# Side chains at a minibinder's interface with GreA/GreB

The target is transcription elongation factor GreA/GreB from Pseudomonadota.

Target sequence: MQQPNLIISSLDLDRLERLLETLPAQQAMNHPLQGELDRAEVIEPGDMPADVVTMNSTVRFRLAASGEEHSLTLVYPKDVQGDPDRISVLAPVGSALLGLKVGDQIDWPGPAGQPLRVTILEVLYQPERAGELHR

Starting minibinder sequence: MIDLEKLSDEELRKLFEENREKLREVFKKYYGGPSDEMIDRIIEYWLEASFNLDRRFFFLYYAIPEIAEVLQQ

Folding the sequences together gives this model.
């Protein structure tokens, strides 16, 4: 399946670029998020579609293998505060979720090389739609 | 290879403690470089979330796949 175009707000792009600058240079250069940001369609936060996963969004998704549904909030590392329902955008699952929309599917790597297909079901909270852009 | 889904909560906690230094390196990679105290708090919450068997599979194997690799060494 071809990967969909990523949609990222200009605000999130700026913050993510600053975040990557805080990492050791080799880690930042090789981080998958760099390639995603380079190819993303950038729009203003006020124009963000409501069904796109943005920074600080809460997203519900389904694991195809088990049918289980989970919700996670995609956050910057400083905002995790030890909450297991908040996932750092730098972590593999966090990077994979950013910029996807409801209905999109991705494959996460899994045990013994078995990928886990994930479907985005709902964006439960999106700062752009709630008017909470300073989070 | 250890079957992480069959461990009791106490056994899982012991395994996390036995591998604390390696887990710190994994979590620091993804959560930045805060103090070891902050990283340990994140690891503890991850462990506690994994006491729920419905969540254990996802958090130990898929959210950060390196966790299972460390624990099953």
């Amino acid at each position: 399946m071809q990967q969909p175009n990523l949609i990222i707000s200009s605000l999130d792009l700026d913050r993510l670029e600053r975040l990557l600058e805080t990492l050791p240079a080799q880690q930042a250069m090789n981080h998958p998020l760099q390639g995603e940001l380079d190819r993303a369609e950038v729009i203003e936060p006020g124009d963000m579609p409501a069904d796109v996963v943005t920074m600080n969004s809460t997203v519900r998704f389904r694991l195809a293998a088990s049918g289980e549904e989970h919700s996670l909030t995609l956050v910057y590392p400083k905002d995790v505060q030890g909450d297991p329902d908040r996932i750092s955008v730098l972590a593999p699952v966090g990077s994979a979720l950013l910029g996807l929309k409801v209905g999109d599917q991705i494959d996460w790597p899994g045990p013994a090389g078995q990928p886990l297909r994930v479907t985005i079901l709902e964006v439960l909270y999106q700062p752009e739609r709630a008017g909470e852009l300073h989070r | 290879m250890i079957d992480l889904e069959k461990l009791s909560d106490e056994e899982l906690r012991k395994l996390f403690e036995e591998n604390r230094e390696k887990l710190r390196e994994v979590f620091k990679k993804y959560y930045g470089g805060p103090s070891d105290e902050m990283i340990d708090r994140i690891i503890e919450y991850w462990l506690e979330a994994s006491f729920n068997l419905d969540r254990r599979f996802f958090f130990l194997y898929y959210a950060i796949p390196e966790i299972a690799e460390v624990l099953q060494q």

Nothing here is measured: every structure and every effect on binding is a computed prediction.

## The binder's second and third helices

Which way does predicted affinity move with A63→I, in the binder's third helix? Downward, so the starting design remains the current lead. Isoleucine is bulkier than alanine and less favorable in a helix, but neither design has a reliable position on the target, so contacts cannot explain the drop.

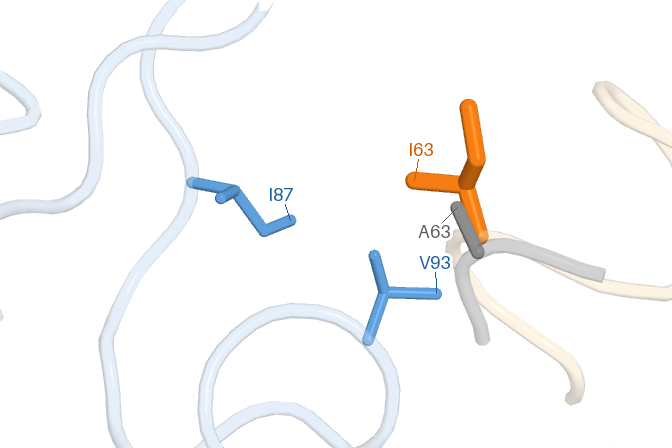
A63→I near target I87 and V93, with the old side chain in gray, the new one in orange and target residues in blue. In every panel, a dashed line is a polar contact in that particular model; the text follows the consensus of the predictions, so the two can differ.

Following Y45→L in the second helix, how does the binder compare with the current lead? It is predicted to bind comparably, and the edit is dropped. Trading an aromatic ring for a smaller hydrophobic side chain leaves the binder's placement uncertain.

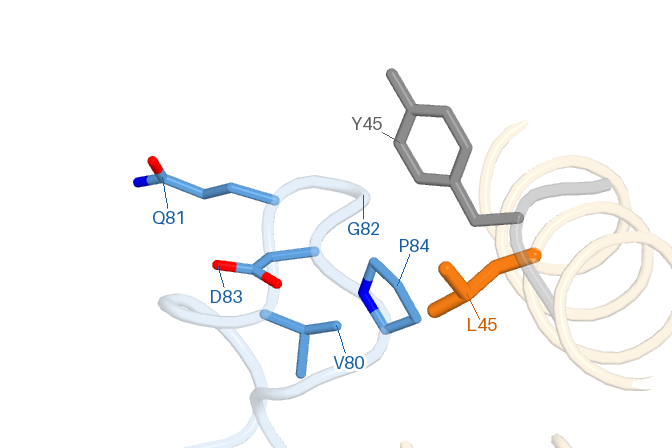
Y45→L beside target V80 through P84.

Is F57→R, in the third helix, an upgrade for binding? Yes, a predicted upgrade, and this design becomes the current lead. The binder now takes a definite position, with R57 forming a salt bridge to E68 on a target strand. A positive charge probably suits this acidic neighbor better than phenylalanine's nonpolar ring.

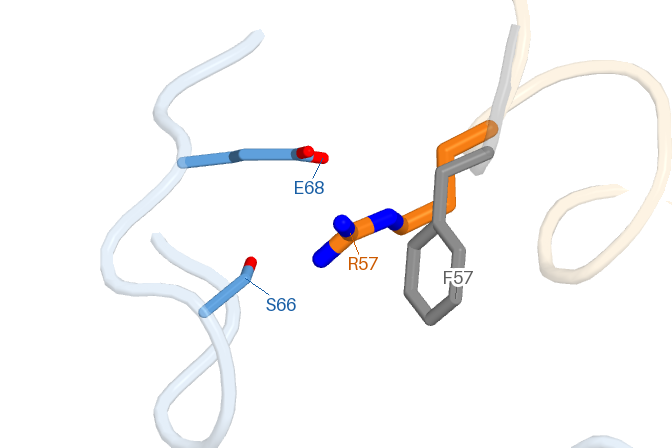
F57→R with target S66 and E68.

Where does R57→A take the expected affinity? Downward, so arginine stays. Alanine makes no lasting target contact, and the salt bridge disappears. Binder D54 now sits near the similarly negative target E68, while binder Y62 and P65 lose their packing against target L63 and G110, respectively. Arginine may both offset the local charge and steady its neighbors.

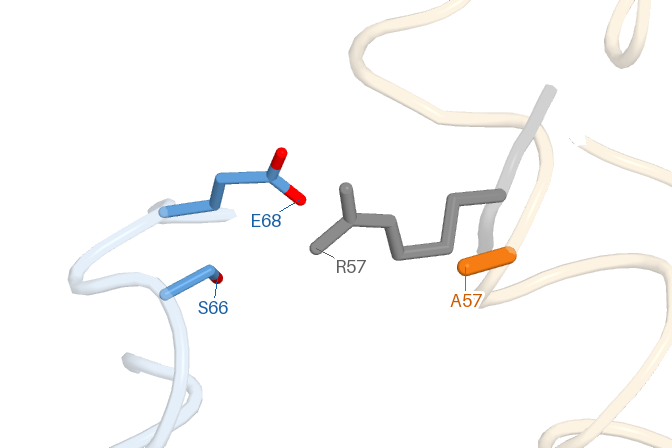
R57→A with target S66 and E68.

## The loop after helix 1 and the start of helix 3

With G32→P in the loop after its first helix, how does the binder fare against the current lead? It is predicted to bind better, and the edit carries forward. Glycine only grazes target L23 and L90, whereas proline nestles against both and against target P77. Binder Y31 gains a hydrogen bond to the backbone of target S88, though binder P65 loses contact with target G110. Proline's ring plausibly fills a hydrophobic patch while stiffening the loop.

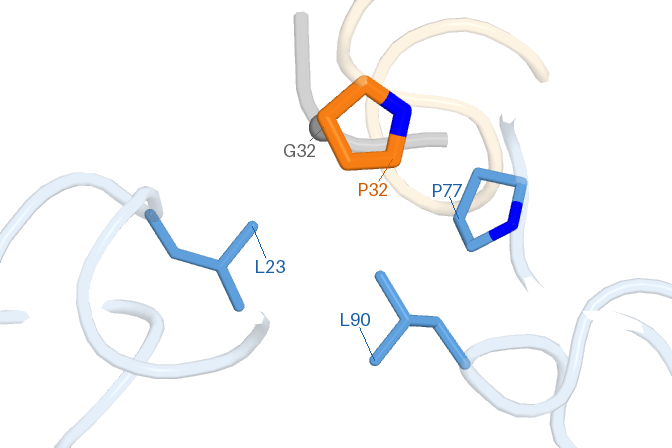
G32→P among target L23, P77 and L90.

Does R55→Y, in the third helix, improve on the current lead? No, it is a large downgrade in predicted binding. Binder R55 forms a salt bridge with target D85, and with tyrosine there the binder can no longer be placed reliably. That suggests the charge pair is an anchor, and arginine stays.

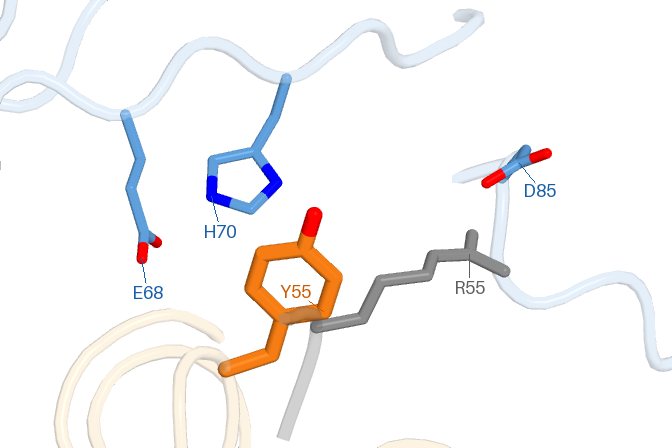
R55→Y near target E68, H70 and D85.

In which direction does F59→S, one turn further along, move the modelled affinity? Sharply downward. Binder F59 rests against target P84, while the serine design has no dependable binding arrangement. Aromatic rings pair well with proline, and a small polar side chain probably cannot cover the same surface.

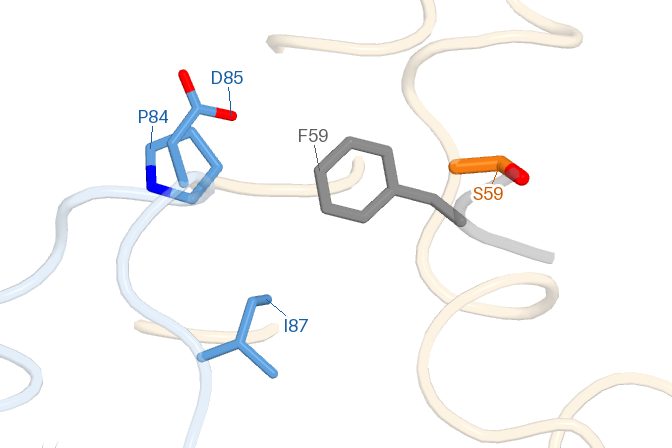
F59→S, overlaid on the earlier design's pose, with target P84, D85 and I87.

How does F59→I compare with the current lead? It is predicted to bind worse, so phenylalanine stays. Isoleucine still touches target P84, but the surroundings shift. Binder I42 moves from target V80 to G82, and binder W46 picks up target G82 and P84. Meanwhile, target V93 loses its packing with binder F58 and its backbone hydrogen bond with binder A63. Hydrophobicity seems to do only part of the job, with the ring's shape mattering too.

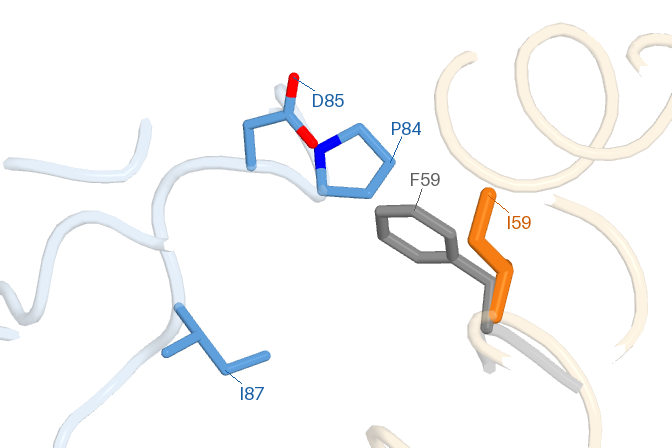
F59→I with target P84, D85 and I87.

Is P34→N, back in the loop, a step up for binding? Yes, according to the prediction, and this design becomes the current lead. Proline only brushes target P77, while asparagine hydrogen bonds to that residue's backbone. The likely advantage is its amide, which offers a donor that proline lacks.

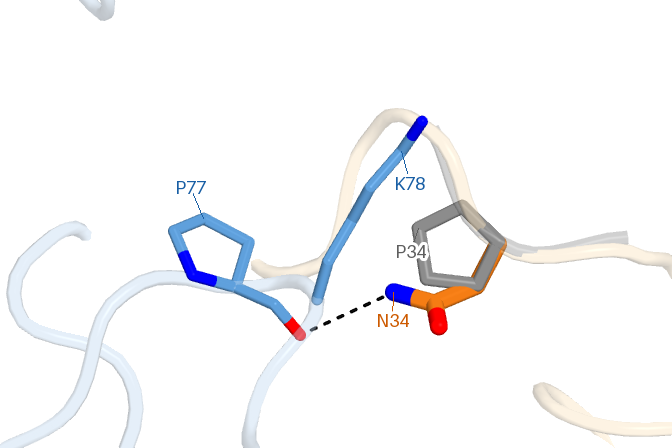
P34→N beside target P77 and K78.

## Along the helical face

What happens to predicted affinity with I42→D/P65→R, in the second and fourth helices? It falls steeply, and both edits are dropped. In the current lead, binder I42 lies against target V80 and binder P65 against target P92. The edited binder has no trustworthy placement. Charges probably suit these nonpolar contacts poorly, though either edit could account for the loss.

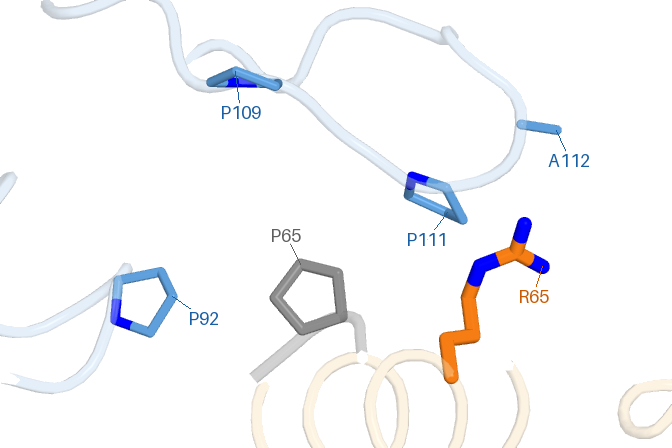
P65→R, overlaid on the earlier design's pose, with target P92, P109, P111 and A112.

After Y45→A/F58→L, in the second and third helices, how does the binder measure up? It is expected to bind better than the current lead, and both edits carry forward. Binder A45 keeps tyrosine's contact with target P84 but gives up G82. Binder L58 keeps target F61 and H70 but gives up V93. Binder W46 also settles against target P84. Smaller side chains may let the helices seat more comfortably, but neither edit can be credited alone.

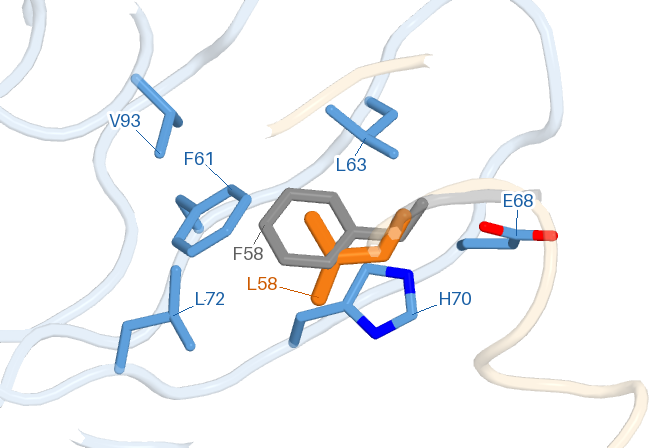
F58→L with target residues including F61, H70 and V93.

Is Y61→I/Y62→Q, in the third helix, an upgrade? No, it is a sideways move in predicted binding, so the tyrosines stay. Binder Y61 touches target P111, whereas isoleucine finds no consistent partner. Binder Y62 meets target L63, P111 and L116, and glutamine retains only L63. New contacts may compensate: binder K29, R57 and P65 now meet target Q27, S66 and P111, respectively.

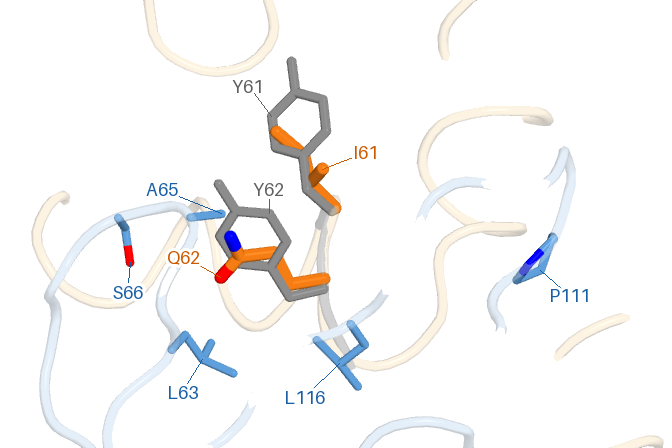
Y61→I/Y62→Q with target residues including L63, P111 and L116.

## The loops and their neighbors

Which way does computed affinity go with N34→I/Y62→N? Far downward, and the current lead stands. Isoleucine's side chain cannot supply the hydrogen bond from binder N34 to target P77, and asparagine offers much less surface than binder Y62 does to target L63, P111 and L116. Either could matter, but the edits come together and the new design's placement is too uncertain to tell.

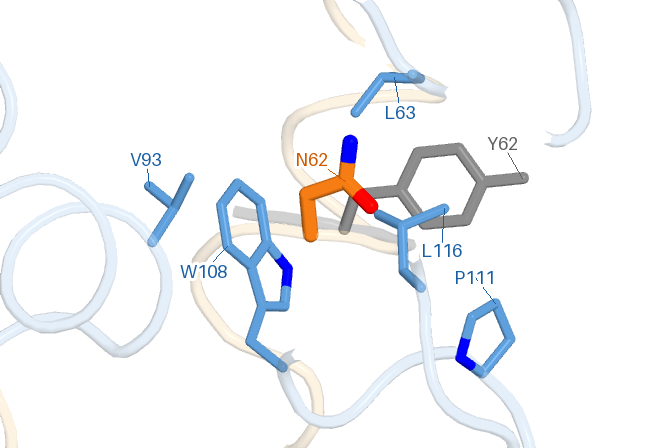
Y62→N, overlaid on the earlier design's pose, with target residues including L63, P111 and L116.

Following D54→Q, in the loop before the third helix, how does binding compare? It is predicted to be about the same, and the edit is not kept. Both side chains only skim target E68 and H70, which may be why removing the negative charge matters so little.

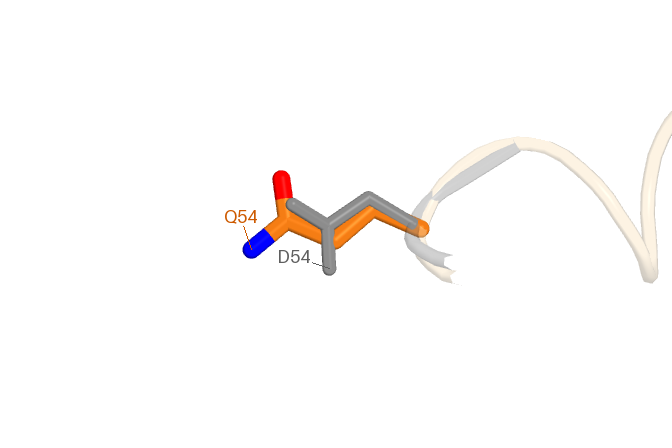
D54→Q, with no target residue close enough to be drawn.

Is Y31→I/N34→W an improvement on the current lead? No, it is a predicted downgrade and is set aside. Binder Y31 packs against target V80 and S88 and hydrogen bonds to the S88 backbone. Isoleucine keeps target V80 and adds P77, but loses S88 entirely. Binder W34 preserves the hydrogen bond to target P77 and adds packing against K78. The lost S88 interactions are a plausible cause, though tryptophan's bulk could also contribute.

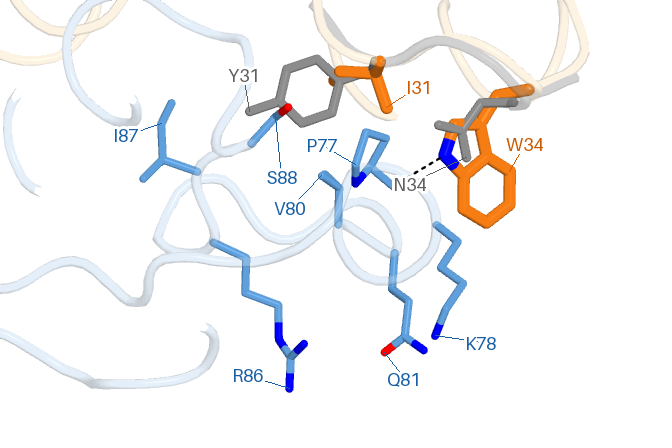
Y31→I/N34→W with target residues including P77, K78, V80 and S88.

Where does predicted affinity head with R57→Y, in the third helix? Downward, so arginine is retained. The salt bridge to target E68 gives way to a glancing contact with target L116. Binder Y31 gains a hydrogen bond to the backbone of target R86, and binder D54 and Y62 gain packing against target E68 and P109, but these apparently cannot replace the charge pair.

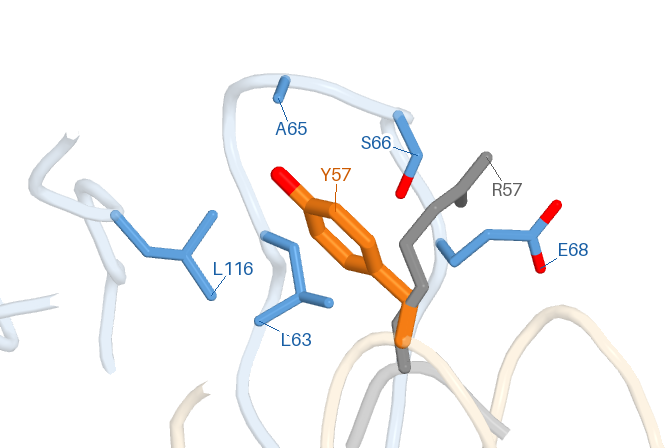
R57→Y with target residues including S66, E68 and L116.

## What this target wants from a binder

The best design overall carries G32→P/P34→N/Y45→A/F57→R/F58→L and is predicted to bind far better than the start, with a confidently modelled interface.

Its sequence: MIDLEKLSDEELRKLFEENREKLREVFKKYYPGNSDEMIDRIIEAWLEASFNLDRRRLFLYYAIPEIAEVLQQ

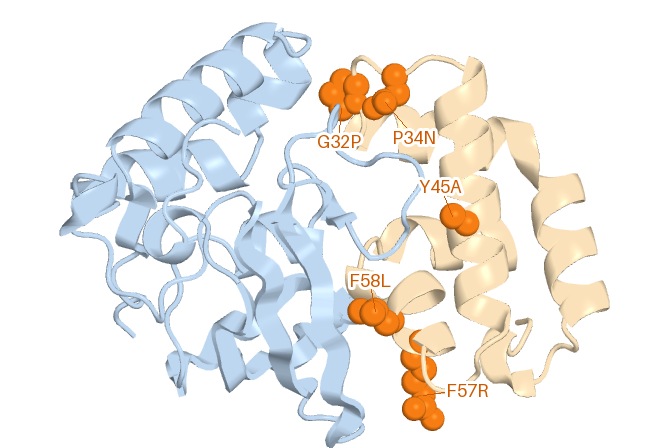
The whole final complex, with the target in pale blue, the binder in pale orange and side chains that differ from the start as orange spheres.

The predictions favor arginines at binder positions 55 and 57, paired with target D85 and E68, and phenylalanine at binder position 59 against target P84. In the binder's loop, they favor proline at 32 for the patch formed by target L23, P77 and L90, and a hydrogen bond donor such as asparagine at 34 for the backbone of target P77.

Paired edits give less certain support to binder Y31 against target S88, nonpolar binder I42 and P65 against target V80 and P92, and the smaller A45 and L58 together on the binder. There is some freedom at binder position 54, which accepts glutamine, and at 61 and 62, which accept isoleucine and glutamine as a pair.

The predictions disfavor swapping either arginine for the neutral residues tried, replacing the ring at binder position 59 with serine or isoleucine, charging 42 and 65 together, and combining N34→I with Y62→N. Isoleucine at binder position 63 also fares worse than alanine, at least in the starting design.